# Reading a minibinder interface, side chain by side chain

The starting design was a 64-residue minibinder with three helices, modelled against an iron-containing alcohol dehydrogenase from Actinomycetes. The target sequence may represent a single domain of the enzyme.

Target: MKDFHPHGYPGGEPMVPHGMAVALTAPEAFRFTFEADPARHLRAAELLDPSAATPDEPAEFLPGVLTALMRDVGIPNGIGGVGYAEADVPALVEGAMKQQRLLTTSPRPVREEDIAGILTRSLALW

Starting design: GKRKLSLEQRERLFEILIGAASNDAEGRLVRAFANPLSSEEEPEEEYISSEEAFEEAERYLASQ

Here is the predicted structure of the unmutated complex.
Amino acid sequence: MKDFHPHGYPGGEPMVPHGMAVALTAPEAFRFTFEADPARHLRAAELLDPSAATPDEPAEFLPGVLTALMRDVGIPNGIGGVGYAEADVPALVEGAMKQQRLLTTSPRPVREEDIAGILTRSLALW
Amino acid sequence: GKRKLSLEQRERLFEILIGAASNDAEGRLVRAFANPLSSEEEPEEEYISSEEAFEEAERYLASQ
Repeated sequence: MKDFHPHGYPGGEPMVPHGMAVALTAPEAFRFTFEADPARHLRAAELLDPSAATPDEPAEFLPGVLTALMRDVGIPNGIGGVGYAEADVPALVEGAMKQQRLLTTSPRPVREEDIAGILTRSLALW
Repeated sequence: GKRKLSLEQRERLFEILIGAASNDAEGRLVRAFANPLSSEEEPEEEYISSEEAFEEAERYLASQ
């Protein structure tokens, strides 16, 4: 965990390490993409925690296993845990919208409101 | 029965499945969200597929 700074803070070093940024946004992104390949998500969740019970809502399995692990290892609770707040979500959405090279390959069509929902839900993962 | 993985094992599987697989279509979506949080440039784009990541995770578990 590197030093944290609010969004917009200048510097040559990343405010959140890239691997951490991936970790903090992945659970809600995967909740969104579950319907594109449910079997893949269920397999990943089972591999990560063979002892976990499959929840009533299958789309929650992988996000739940990921967040339980993140909590157990002491990773910050969502992007709120590294200092972002709901007020920051519009700027984060704008930044994500600029990533068109990555967005156009999404396994589901993704709209700006989907991005906003994913980032908002990522503010706290548990 | 079902085995309980150690914390270290779960951390390694997390890194393998999320970090390595993040570069296929689904992983690219996650990177789109992650990049605004990090000012670092992305790693090279030649990454393994999620199927290769599952195989690597299984090999890791077998080696434990």

All structures and binding effects here were computed, not measured.

Helix 1 of the binder laid L13, F14, L17 and I18 across a hydrophobic target surface that included L47, L48, L66 and L69. In the following loop, binder E26 hydrogen-bonded to target T33 and H41. Helix 2 touched the target with every residue from R28 to L37, while helix 3 rested F54 against target R40, A44 and L47.

Each step changed the parent, meaning the best design so far, and was judged against it. Changes always refer to binder residues.

## The helical contact faces

In step 1, F33V in helix 2 left predicted binding on par with the parent. The phenylalanine had touched target T25, A29, I115 and I118, whereas valine kept T25 and found L119. This patch apparently accepted a smaller hydrophobic group, but the change was not kept.

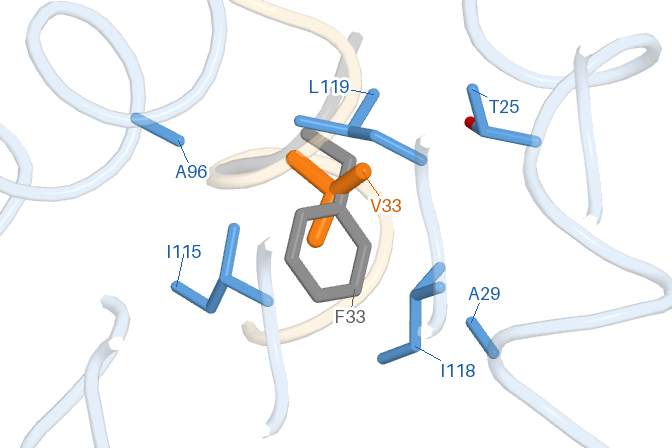
F33V near target T25, A29, I115, I118 and L119, with the old side chain in gray, the new one in orange and target residues in blue. In every panel, a dashed line is a polar contact in that particular model; some don't hold up in repeat predictions, and the text doesn't count them.

Step 2 combined F14D, E42H and F54Q, which disfavored binding in the model. No reliable pose emerged. In the parent, F14 nestled among target A23, L66, L69 and M70, loop residue E42 formed a salt bridge with target R101, and F54 supplied helix 3's hydrophobic contact. Burying aspartate in a greasy patch is a plausible cause, though the three effects could not be separated.

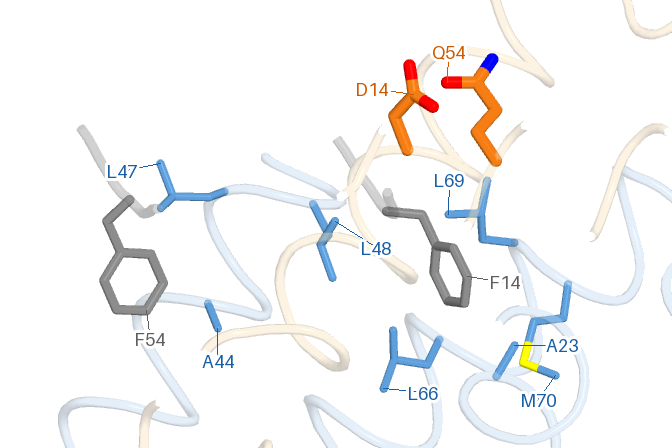
F14D and F54Q, with target A23, A44, L47, L66, L69 and M70.

Step 3 introduced L5E, L17K and N35W; predicted binding was diminished. The binder could not be placed with confidence. Two leucines, L5 against target P50 and L17 against target L47 and L48, had become charged, and a bulky ring had replaced the asparagine that hydrogen-bonded to target H18 and Q99. Any of these could have contributed.

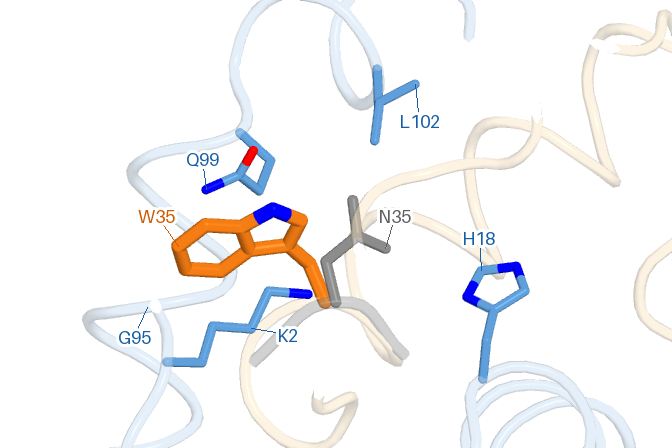
N35W beside target H18, G95, Q99 and L102.

With L13A, D24E and R28E, step 4 gave a binder predicted to be inferior to the parent. Its placement was again uncertain. Alanine shortened a side chain that had reached target L48, and glutamate reversed the charge of one lying against target L102 and T105. Binder D24 had only grazed target R40, making it a less obvious suspect.

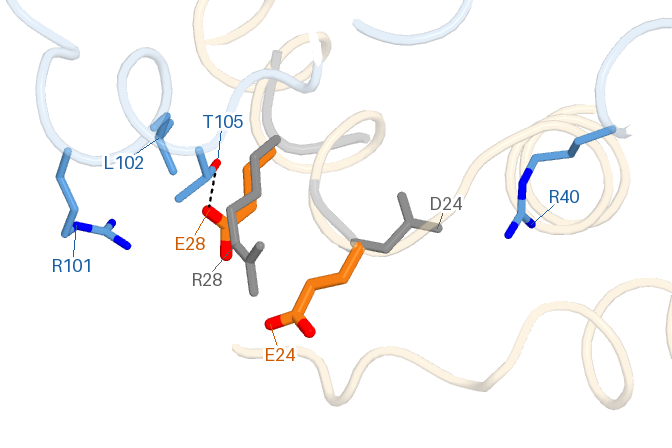
R28E and D24E, with target R40, R101, L102 and T105.

## The central loop and helix 2

In step 5, E26F in the loop before helix 2 strongly favored predicted binding. Glutamate had lain against target F30, T33, H41 and P107. Phenylalanine gave up the hydrogen bonds and the F30 contact, but stayed against the other residues and extended to target A36, D37 and R40. A broad ring probably suited this site because it could cover histidine, proline and the aliphatic part of arginine without the cost of stripping water from a charge. This design became the parent.

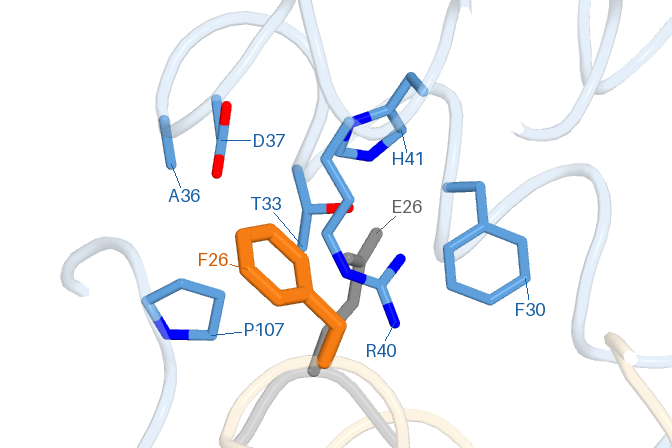
E26F among target F30, T33, A36, D37, R40, H41 and P107.

Step 6 made A21M in the same loop; modelled binding was sharply diminished. The alanine had no consistent partner, and methionine reached target F30, R40 and A44. Meanwhile, binder A25 left target P107, and binder R28 lost hydrogen bonds to target T105 and the R101 backbone. The extra bulk may have displaced the loop, costing more than the new contacts returned.

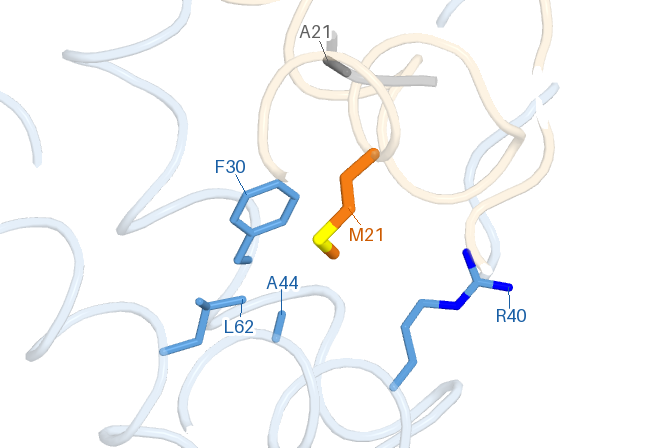
A21M with target F30, R40, A44 and L62.

A32V in helix 2, step 7, made the binder inferior to the parent in predicted binding. Valine retained alanine's contacts with target Q99, L102 and L103 and added A96, but the pose shifted, and binder F26 lost touch with target D37. The helix probably sat too close here to take a branched side chain without moving.

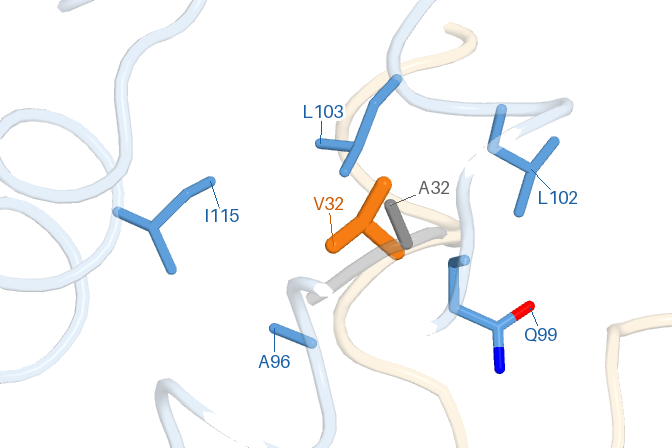
A32V against target A96, Q99, L102 and L103.

In step 8, A21M, D24E and F33V together disfavored computed binding. Methionine again reached target F30 and A44, and valine touched target T25, I118 and L119. The longer acid at position 24 lost the salt bridge that D24 made with target R40 in this parent. The drop was milder than with A21M alone, for reasons the contacts did not reveal.

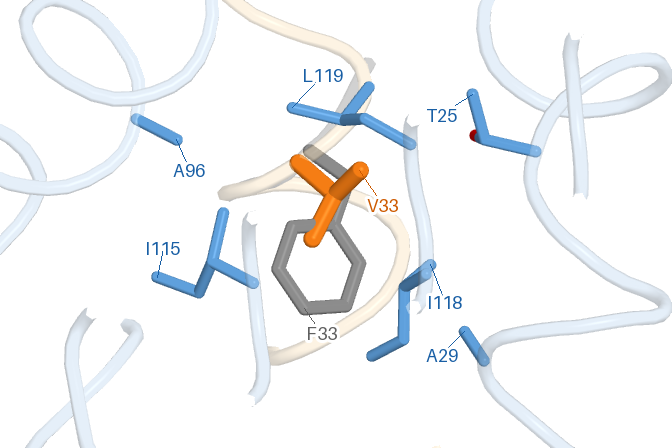
F33V with target T25, A29, I115, I118 and L119.

Step 9 tried N35L in helix 2; predicted binding was preserved. Leucine could not reproduce asparagine's hydrogen bonds to target H18 and Q99, but still leaned on Q99. Those bonds may have offered little net benefit, as often happens when water can supply the same partners. The parent stayed as it was.

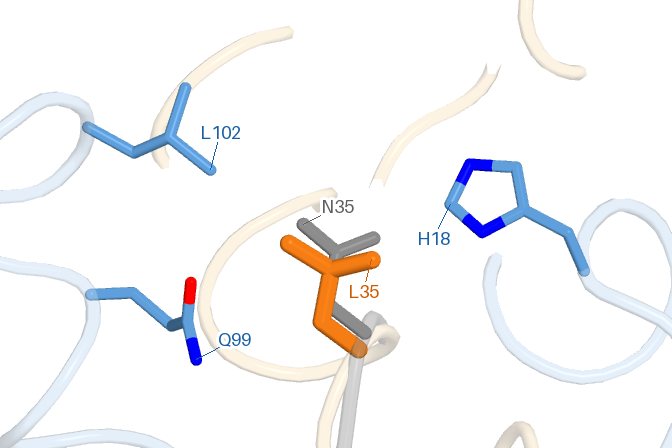
N35L near target H18, Q99 and L102.

F26M, in step 10, left the binder far inferior to the parent by prediction. Methionine touched target F30, R40 and H41 but missed T33, A36, D37 and P107. Hydrophobic character alone seemed insufficient at this loop position, where a flat, rigid ring had fared better than either a flexible acid or a flexible nonpolar chain.

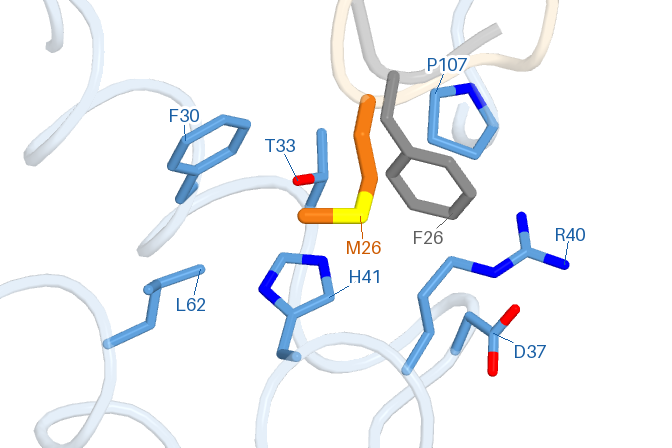
F26M among target F30, T33, D37, R40, H41 and P107.

In step 11, A34F within helix 2 strongly disfavored modelled binding. Alanine had fitted against target A21 and V22, and the ring lost both, meeting target H18 instead. As at binder position 32, there appeared to be little room beyond a methyl group.

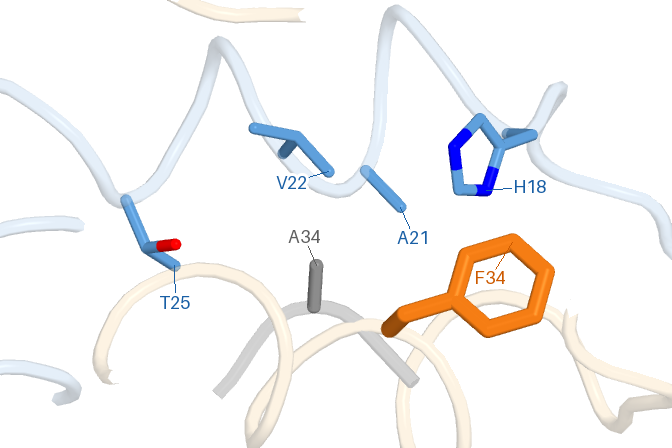
A34F beside target H18, A21, V22 and T25.

## Along the rim and across the helices

Step 12 brought S38V, E40T and E58Q; predicted binding fell steeply. In the loop after helix 2, valine stayed beside target H18 but lacked the hydroxyl of serine, and hydrogen bonds to the target backbone at V16 and H18 disappeared. Position 40 made only glancing contact before and after. On helix 3, glutamine gave up the salt bridge to target R43. Either polar loss could have mattered.

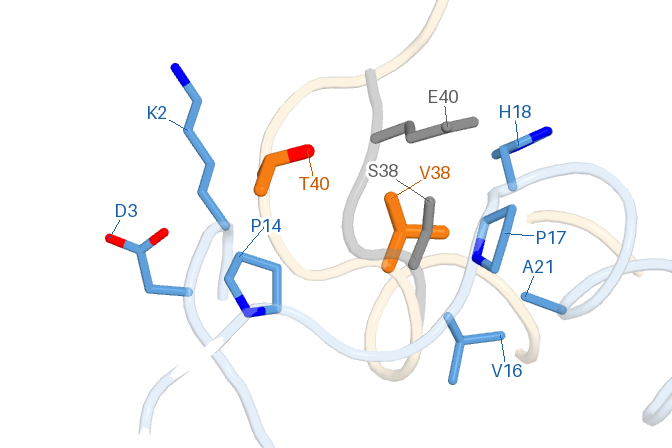
S38V and E40T, with target K2, D3, P14, V16, P17 and H18.

L5F, A25G and E51L made the step 13 binder far inferior to the parent in the model. Position 5 still touched target P50, but glycine largely lost alanine's contact with target P107, and leucine removed a helix 3 salt bridge to target R43. A floppier loop next to binder F26 and the missing charge pair are both reasonable explanations.

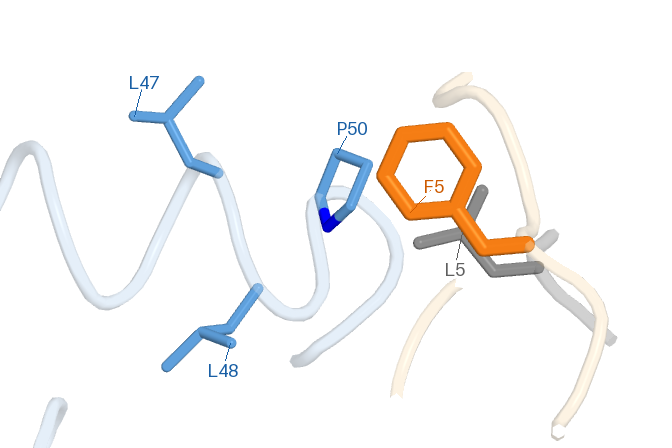
L5F near target L47, L48 and P50.

In step 14, R31T in helix 2 disfavored predicted binding. Threonine kept the contact with target L102 and removed a positive charge close to target R101, which ought to have eased repulsion. Elsewhere, binder K2 left target P50 and binder R28 lost its bond to the target R101 backbone, but the local contacts offered no clear explanation.

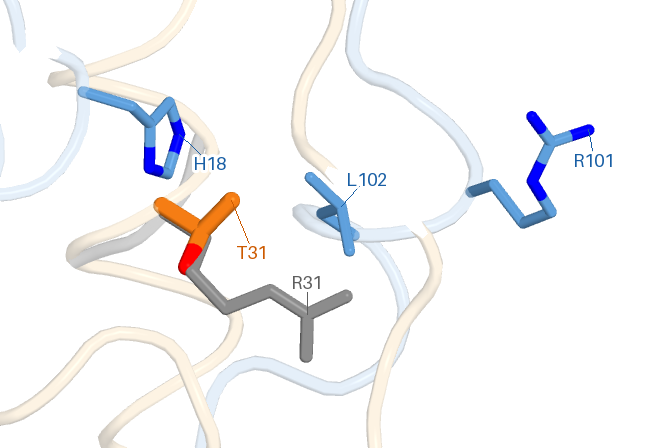
R31T with target H18, R101 and L102.

Step 15 combined L17E, R28Y and R31W; computed binding was greatly diminished. The complex had no dependable pose. An acid had replaced the leucine facing target L47 and L48, and large rings had replaced both arginines beside target L102. Both designs with a charge at position 17 fared poorly, although neither tested it alone.

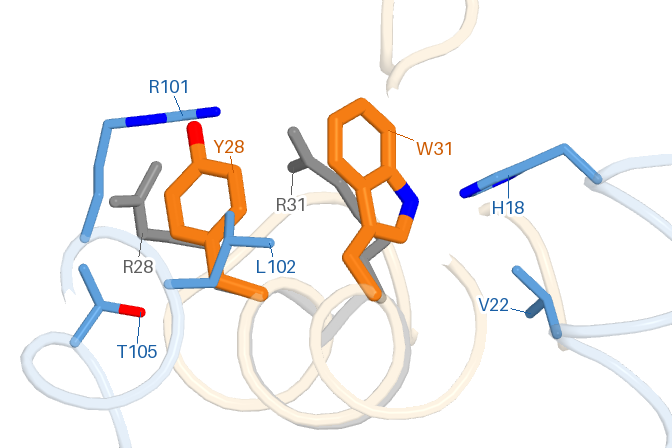
R28Y and R31W near target H18, V22, R101, L102 and T105.

In step 16, E11F, R28I and F33V made the binder superior to the parent in predicted binding. On helix 1, F11 took over glutamate's contact with target V73. Binder I28 stayed against target L102 and T105, shedding arginine's hydrogen bonds along with its repulsion from target R101, while V33 met target T25 and L119. Binder F26 also reached target L62, and the salt bridge from binder D24 to target R40 disappeared.

Matching nonpolar side chains to nonpolar partners may have helped. F33V alone had been neutral in the starting design, but no single change could be credited here. All three passed into the new parent.

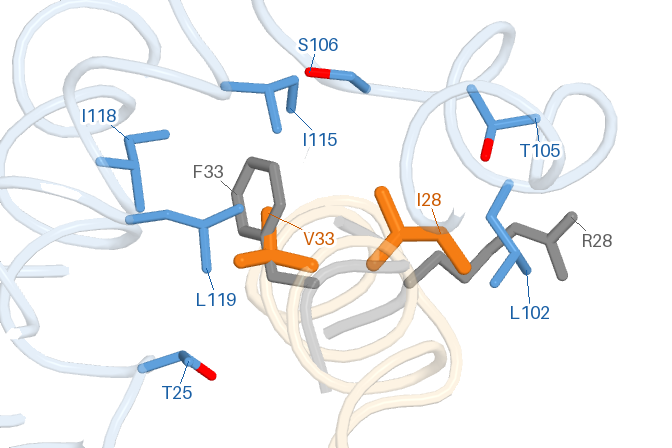
F33V and R28I, with target T25, L102, T105, I115, I118 and L119.

## The connecting loops

In step 17, N23Y in the central loop strongly disfavored predicted binding. Asparagine had no lasting contact with the target, and the variant could not be positioned reliably, so contacts did not explain the loss. Asparagine can adopt backbone angles that are awkward for tyrosine, and it may have been shaping the loop.

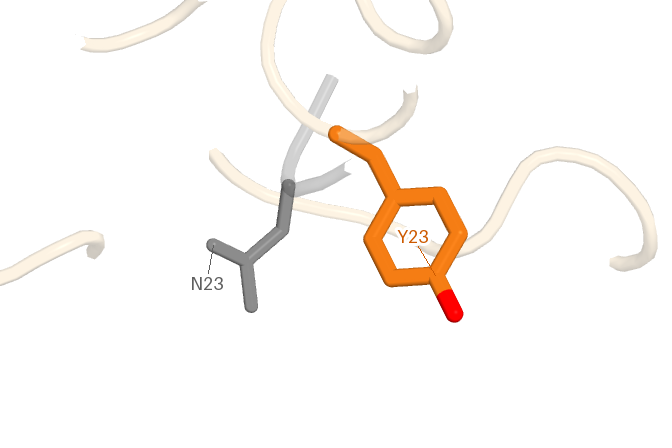
N23Y laid onto the parent's pose, with no target residue close enough to draw.

Step 18 made E45D in the loop before helix 3; predicted binding was enhanced. Neither acid held a steady contact with the target. Elsewhere, binder L13 and L17 regained target L48 and L47, respectively, while binder F14 lost target I75 and binder E51 lost a salt bridge to target R40. The benefit was presumably indirect, and the change was carried forward.

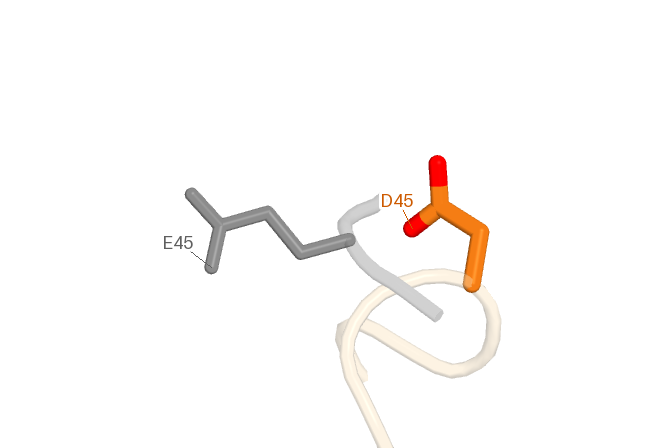
E45D, with no target residue near enough to be shown.

Step 19 applied F26M to this parent and gave a binder predicted to be far inferior. Methionine kept the ring's contacts with target F30, R40 and H41 but did not reach L62. The same penalty in two different parents supported a preference for the ring's size and shape.

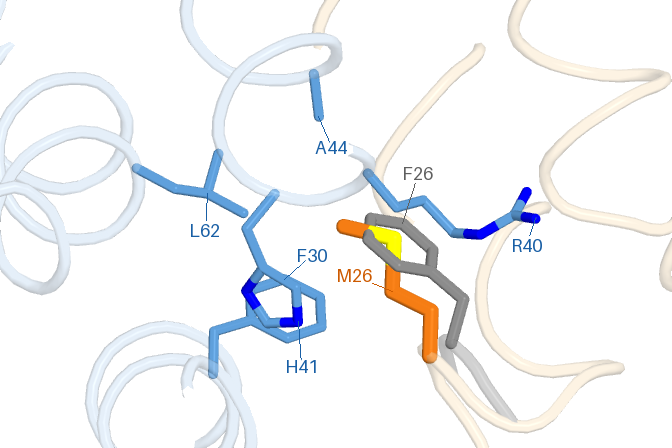
F26M with target F30, R40, H41, A44 and L62.

## The interface as a whole

The best design came from step 18. It carried E11F, E26F, R28I, F33V and E45D, had a confidently modelled interface, and was predicted to bind far better than the start.

Final design: GKRKLSLEQRFRLFEILIGAASNDAFGILVRAVANPLSSEEEPEDEYISSEEAFEEAERYLASQ

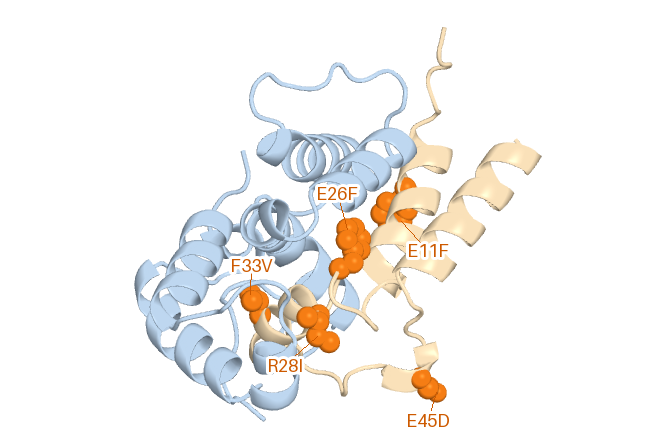
The final complex, with the target in pale blue, the binder in pale orange and side chains that differ from the start as orange spheres.

The predictions most clearly favored phenylalanine at binder position 26, against target F30, R40, H41 and L62. Around it, they favored a broad hydrophobic face: L13, F14, L17 and I18 on helix 1, L29, V30 and L37 on helix 2, and F54 on helix 3. Support for these came from contacts or combined changes. Nonpolar residues at 11 and 28 were favored as part of a set, while position 33 accepted phenylalanine or valine, and 35 accepted asparagine or leucine.

The predictions also favored alanine at binder positions 32 and 34, asparagine at 23, arginine at 31 and aspartate at 45. More tentatively, they favored keeping serine at 38 and the acids of helix 3 near target R43. They argued against added bulk at binder positions 21, 32 and 34, against methionine in place of the ring at 26, and probably against charges at 14 and 17.